# Side-chain substitutions in a minibinder against an LprI-like protein

The target is a lysozyme inhibitor LprI-like N-terminal domain-containing protein from Paracoccaceae, possibly just one domain of it. Its binding site is mostly helical, with alanines and valines lying among polar side chains and loop residues.

Target sequence: MLLLSATAARSEPVKVPYSPQVLDACLAANVGLARQACIGVGAQYCMAQSGFGSSNAGMGMCFGAERDDWDARLNAAYQAVLKTDGASDAEMKSLGSAAPPQVPALREMQRDWVAFRDAACTYEMTTWGGGSGAGPAGSECEMTLTARQALRLMARRDRLEARSQ

Starting minibinder, 91 residues: MTLLEQLAAVASRAIDANSDYVLAEYEKNGGKLDFDLVFDLMKEYVAEKMGDPELLRKVKNAQVTEDRPDAEIAIMAAFLAMKANRRAAAR

The two are predicted to dock like this:
Amino acid sequence: MLLLSATAARSEPVKVPYSPQVLDACLAANVGLARQACIGVGAQYCMAQSGFGSSNAGMGMCFGAERDDWDARLNAAYQAVLKTDGASDAEMKSLGSAAPPQVPALREMQRDWVAFRDAACTYEMTTWGGGSGAGPAGSECEMTLTARQALRLMARRDRLEARSQ
Amino acid sequence: MTLLEQLAAVASRAIDANSDYVLAEYEKNGGKLDFDLVFDLMKEYVAEKMGDPELLRKVKNAQVTEDRPDAEIAIMAAFLAMKANRRAAAR
């Protein structure tokens, strides 16, 4: 007599042991070009937890988590820069200035950057020849390029904020 | 500044000032960072190089209170950044 129906076991989503406070701490301790050393630090912390660094899936999840963290920081910086550039464009227009508008150039740069990142990381994956490391390599590529763009726009935001103070 | 930010700055300075020692102990420990060792280096750095009794108290308290997990995050971030800088310099 089968007393236990075989219920389909529902696996909980794997919780990625990523902590954005790791990047917060690194960015607080480093300024300017030294912030390049912070790229990957959150993912390395994640991989050190509970064996996540011992599999391609775990490595890819940790790189993806840091990429998503940098994406959020990038988007926040982009919105801040967009607001300030928009105010500047409106002022220059009211003065009759021939200065080229900044907001259209900012938007075009970011659209082209997204396309470049996607193409660059697709190419990176192909250099693995179909090997099992292609997934983590792609995620690490996305993390790295997103981090570099985030740091660039964060630096622009900080410069604009300092000027208005 | 938040406590995390203050601890991260101290950890970064203490680890950088003792980087060969910290890395050697890490390798002897099978790739595990000794957080109590780093706390000791941080306390020494604050007392001897900064002369900041308030910050020294914060570091001492973080080691033994509910703030310790956050302090360990700051320490690990500083250690991993130091390792990343060494790899870049070796290229």

Helix 1 of the binder sets L4, E5 and A8 against target Q21, A25 and A28. Helix 4 lays I73, M76, A77 and L80 across target Q21, V22, V41, Q44 and Y45.

All structures and outcomes here are computed predictions, and none comes from an experiment. Each trial makes one substitution in the parent, meaning the best design so far.

## Trial 1: A to T at position 8

Binder A8, in helix 1, rests against target A25. With threonine here, the design is predicted to be a far worse binder.

No reliable bound arrangement emerges, so there are no new contacts to inspect. Threonine branches next to the backbone and may be too wide for this spot. The parent keeps A8.

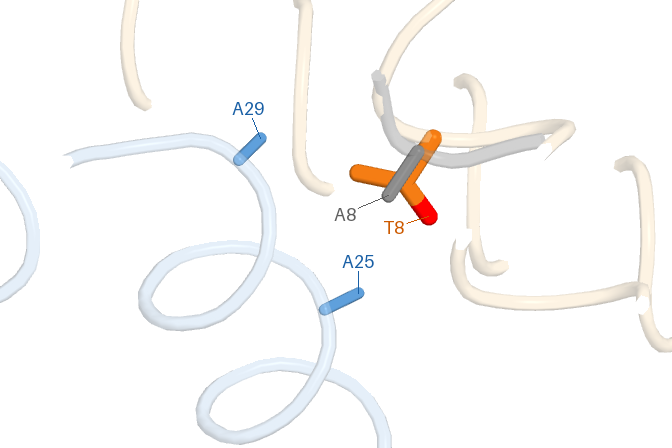
A to T at position 8, with the old side chain in gray, the new one in orange, and target A25 and A29 in blue. Here and below, any dashes link polar atoms that lie close in one sampled model; the text goes by what most predictions agree on, which may be fewer bonds.

## Trial 2: A to L at position 8

Leucine, larger and well suited to helices, replaces the same alanine facing target A25. When this substitution is made, predicted affinity falls steeply.

Again the binder cannot be placed with confidence. Since a polar and a nonpolar replacement both fare badly, size is the likelier problem. Alanine stays.

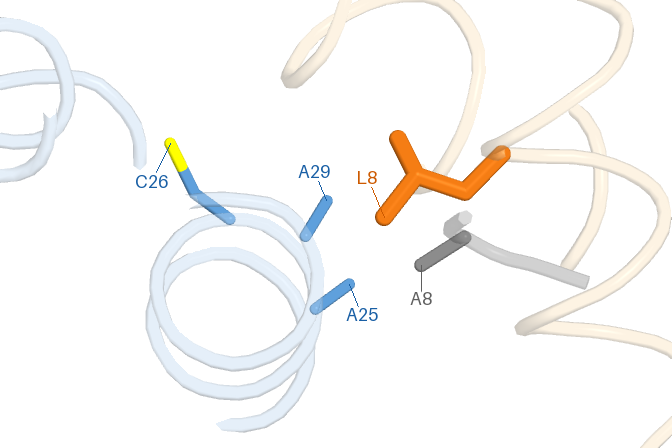
A to L at position 8, with target A25, C26 and A29.

## Trial 3: E to V at position 5

Binder E5, in helix 1, lies against target A28. If it becomes valine, the complex is expected to form less readily.

V5 still meets target A28, so the contacts do not explain the drop. Glutamate's charge or its greater tendency to form a helix may matter, and the parent retains it.

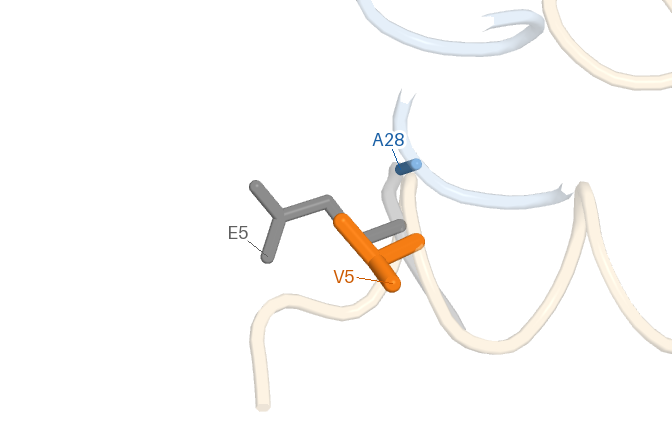
E to V at position 5, with target A28.

## Trial 4: A to V at position 81

Binder A81, in helix 4, only grazes target C26, A37 and V41. With valine in place, the binder is predicted to underperform the parent by a wide margin.

The modelled complex is too uncertain to read. Light contact need not mean spare room, and valine's extra methyl groups may push the helices apart. A81 remains.

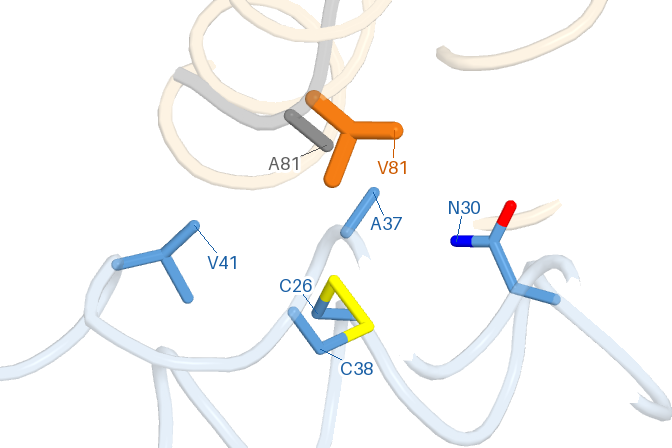
A to V at position 81, with target C26, N30, A37, C38 and V41.

## Trial 5: N to R at position 85

Binder N85, a turn further along helix 4, hardly reaches target A37. The computed verdict on the arginine variant is strongly beneficial.

R85 packs against target A37 and hydrogen bonds to target N30, in a loop. Its length probably carries a polar tip across a gap that asparagine cannot span. This variant becomes the parent.

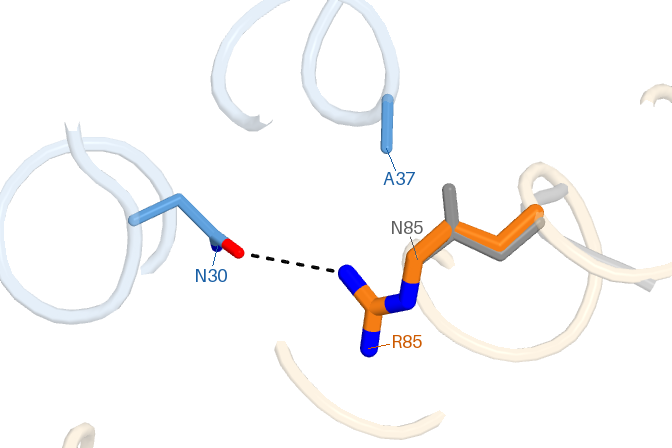
N to R at position 85, with target N30 and A37.

## Trial 6: A to N at position 84

The neighboring binder residue, A84, sits against target A37. With asparagine, the design likely ranks above the parent in predicted binding.

N84 keeps that contact and hydrogen bonds to target Q44 and the backbone of target A37 and I39. Binder A77 also gains contact with target C26, and binder A81 with target A37. The amide seems to satisfy polar groups that a methyl cannot, perhaps seating the helix more closely. N84 joins R85 in the parent.

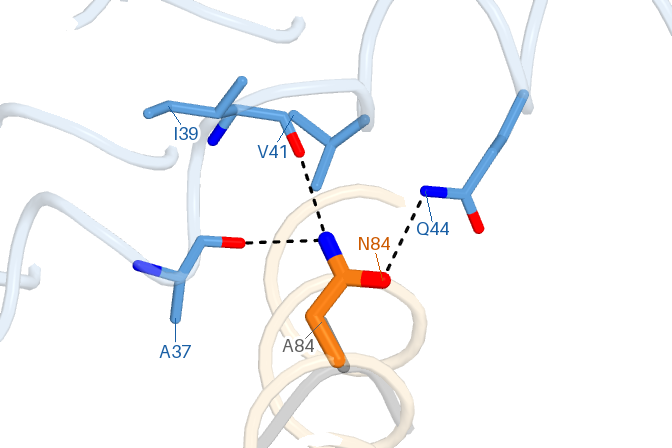
A to N at position 84, with target A37, I39, V41 and Q44.

## Trial 7: L to M at position 80

Binder L80, in helix 4, nestles against target V41, Q44 and Y45. Methionine here is predicted to make a worse binder.

M80 holds target V41 and Q44 but loses target Y45, which binder I73 now touches. Leucine's branched end may fill this patch better than a flexible, unbranched chain. L80 is kept.

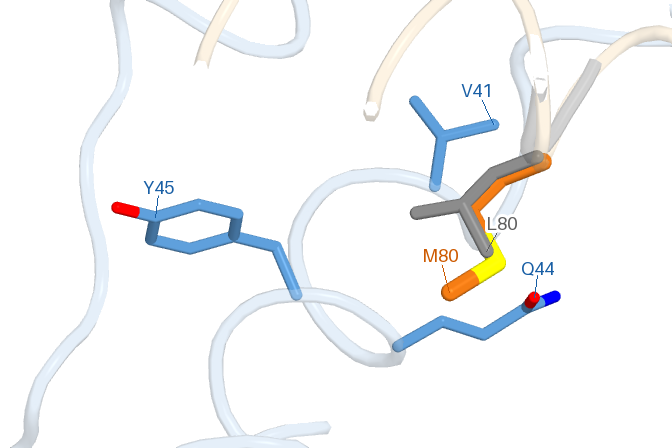
L to M at position 80, with target V41, Q44 and Y45.

## Trial 8: A to G at position 74

Binder A74, in helix 4, just brushes target A25. When it becomes glycine, modelled affinity drops.

G74 makes the same marginal contact, so the interface offers no clear explanation. Glycine's flexibility may destabilize the helix. The parent is unchanged.

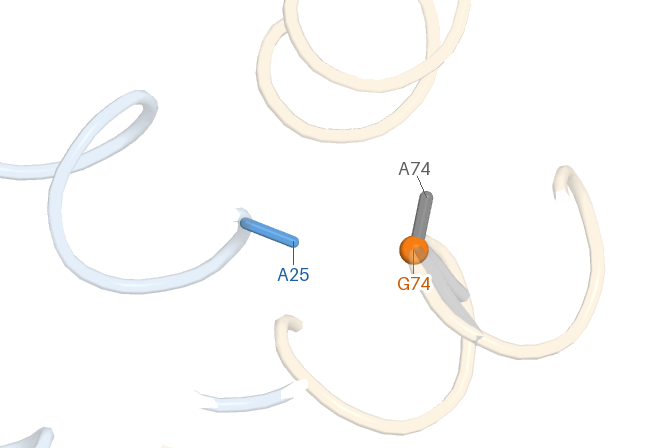
A to G at position 74, with target A25.

## Trial 9: I to F at position 73

Binder I73, in helix 4, leans on target Q21 and V22. If phenylalanine takes its place, the complex is predicted to form less readily.

F73 keeps both partners and adds target S19 and Y45. Wider contact does not guarantee a better fit, and the rigid ring may sit less comfortably than isoleucine. I73 stays.

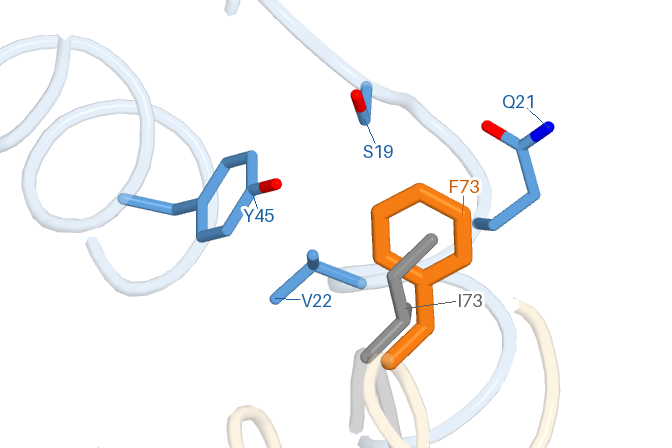
I to F at position 73, with target S19, Q21, V22 and Y45.

## Trial 10: N to K at position 84

Binder N84 touches target A37 and hydrogen bonds to target Q44 and the backbone of target A37 and I39. With lysine in place, predicted binding falls far short of the parent's.

K84 still touches target A37, but only the bond to the target I39 backbone survives. Binder A77 loses target C26, and binder A81 loses target A37. Lysine is longer and can only donate hydrogen bonds, so it probably cannot reproduce the amide's network. N84 is retained.

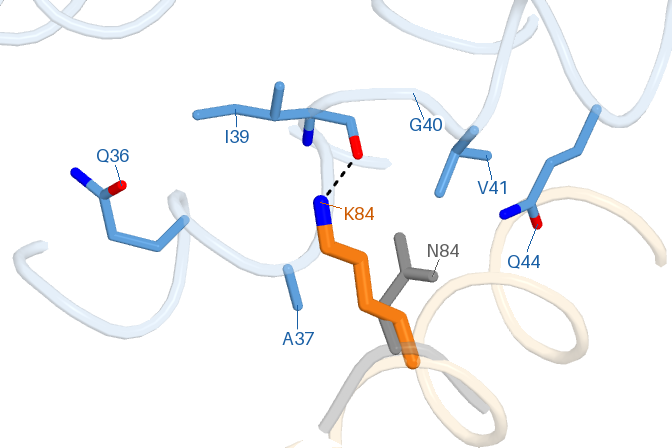
N to K at position 84, with target Q36, A37, I39, G40, V41 and Q44.

## Trial 11: E to W at position 5

Tryptophan replaces the binder glutamate that rests on target A28. The prediction judges this variant detrimental.

W5 touches the same residue, while binder A77 gains target A25, so contacts again leave the result unexplained. Both valine and tryptophan remove a charge, which suggests that this position prefers a charged or polar residue. E5 remains.

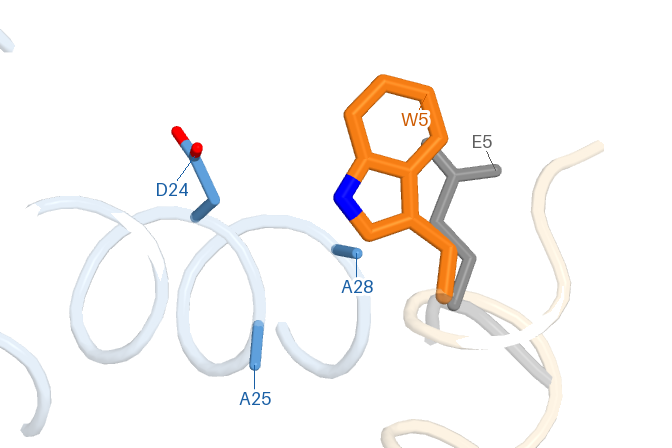
E to W at position 5, with target D24, A25 and A28.

## Trial 12: A to M at position 77

Binder A77, in helix 4, fits against target V22 and C26. With methionine, the design is expected to rank far below the parent as a binder.

M77 adds target A25 and V41, but binder I73 loses target Q21 and binder A81 loses target A37. The longer side chain may act as a wedge, lifting its neighbors away. The parent keeps A77.

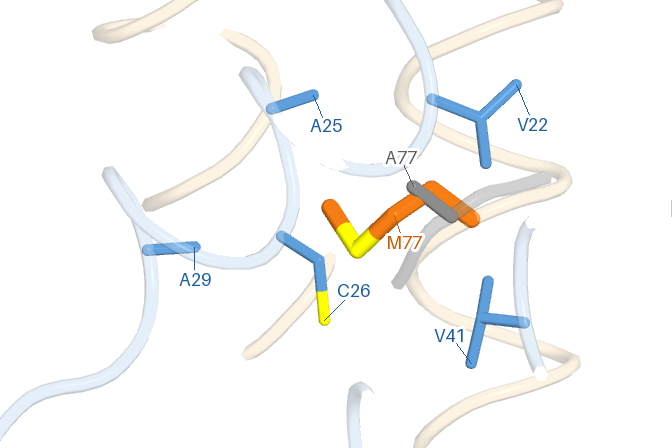
A to M at position 77, with target V22, A25, C26, A29 and V41.

## Trial 13: A to T at position 77

Threonine is a smaller step from the alanine facing target V22 and C26. The prediction marks this variant as a far worse binder.

T77 adds target A25, while binder A81 again loses target A37. Together with methionine, this suggests that even modest extra bulk disturbs the seating of helix 4. Alanine stays.

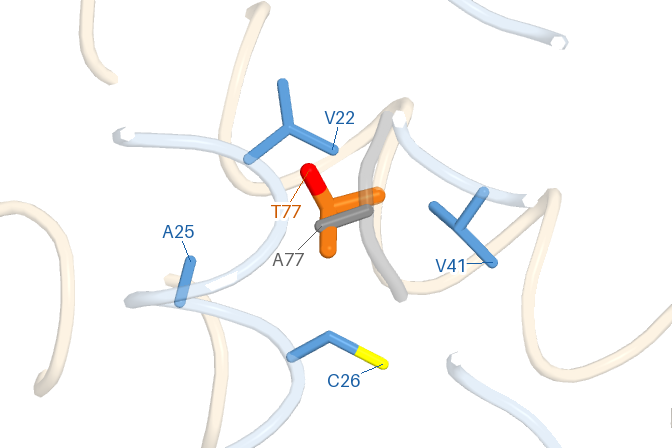
A to T at position 77, with target V22, A25, C26 and V41.

## Trial 14: A to F at position 8

Binder A8 still rests on target A25, now in a parent carrying N84 and R85. When phenylalanine is introduced, computed affinity drops sharply.

F8 reaches target A25, C26 and A29, but binder A77 loses target V22 and C26, and binder I73 trades target Q21 for Y45. Bulk on helix 1 apparently displaces helix 4, consistent with the size limit suggested by threonine and leucine. A8 is kept.

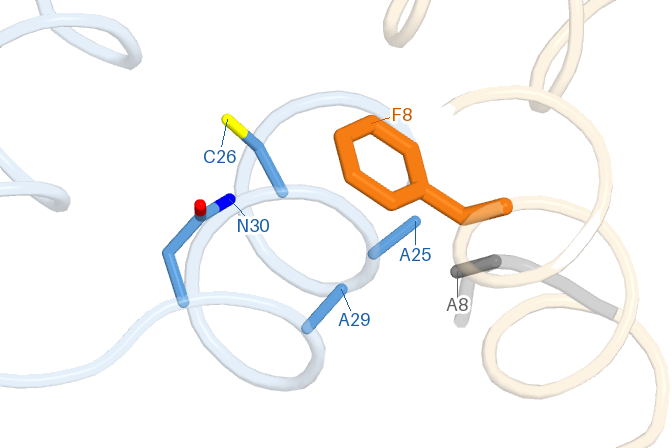
A to F at position 8, with target A25, C26, A29 and N30.

## Trial 15: L to F at position 4

In the current parent, L4 of helix 1 packs against target A25. With phenylalanine in place, the binder is predicted to outperform the parent.

F4 spans target Q21, D24 and A25, although binder A77 loses target C26. The flat ring probably has room to cover the alanine and the carbon stems of its polar neighbors. F4 is carried forward.

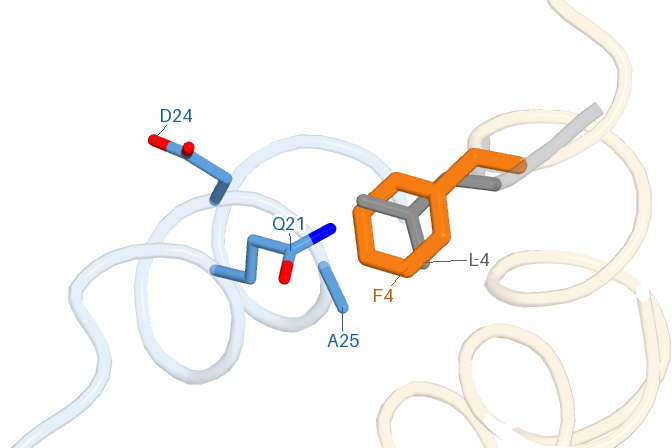
L to F at position 4, with target Q21, D24 and A25.

## The design with F4, N84 and R85

The best design combines L to F at position 4, A to N at position 84 and N to R at position 85. It is predicted to bind far better than the start, and its interface is modelled with confidence.

Final sequence: MTLFEQLAAVASRAIDANSDYVLAEYEKNGGKLDFDLVFDLMKEYVAEKMGDPELLRKVKNAQVTEDRPDAEIAIMAAFLAMKNRRRAAAR

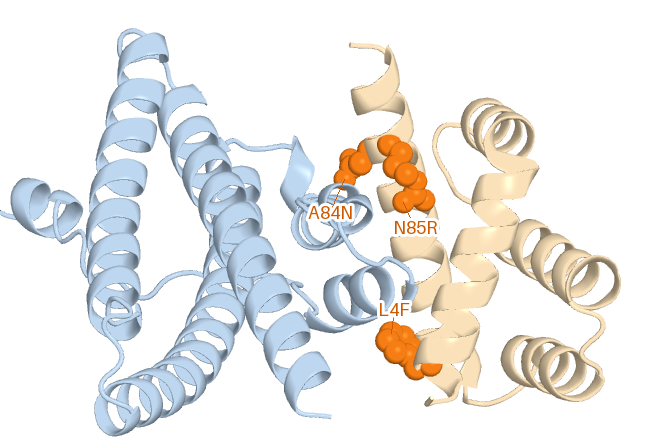
The final complex, with the target in pale blue, the binder in pale orange and the side chains that differ from the start as orange spheres.

## What this target wants from a binder

The predictions favor close helix packing, with alanine at binder positions 8, 77 and 81 facing target A25, V22 and A37, respectively. Every larger residue tried at these positions ranks far worse.

Around these alanines, they favor hydrophobic side chains of particular shapes: phenylalanine over leucine at position 4, isoleucine over phenylalanine at 73, and leucine over methionine at 80. Binder M76 also touches target Y45, though no trial varies it. Toward the target's loops, they favor hydrogen bonding groups with suitable reach: a short amide at 84 for target Q44 and the nearby backbone, and a long arginine at 85 for target N30.

The predictions argue against hydrophobic replacements for binder E5, glycine at 74, lysine at 84 and, most consistently, added bulk where the binder's alanines meet the target.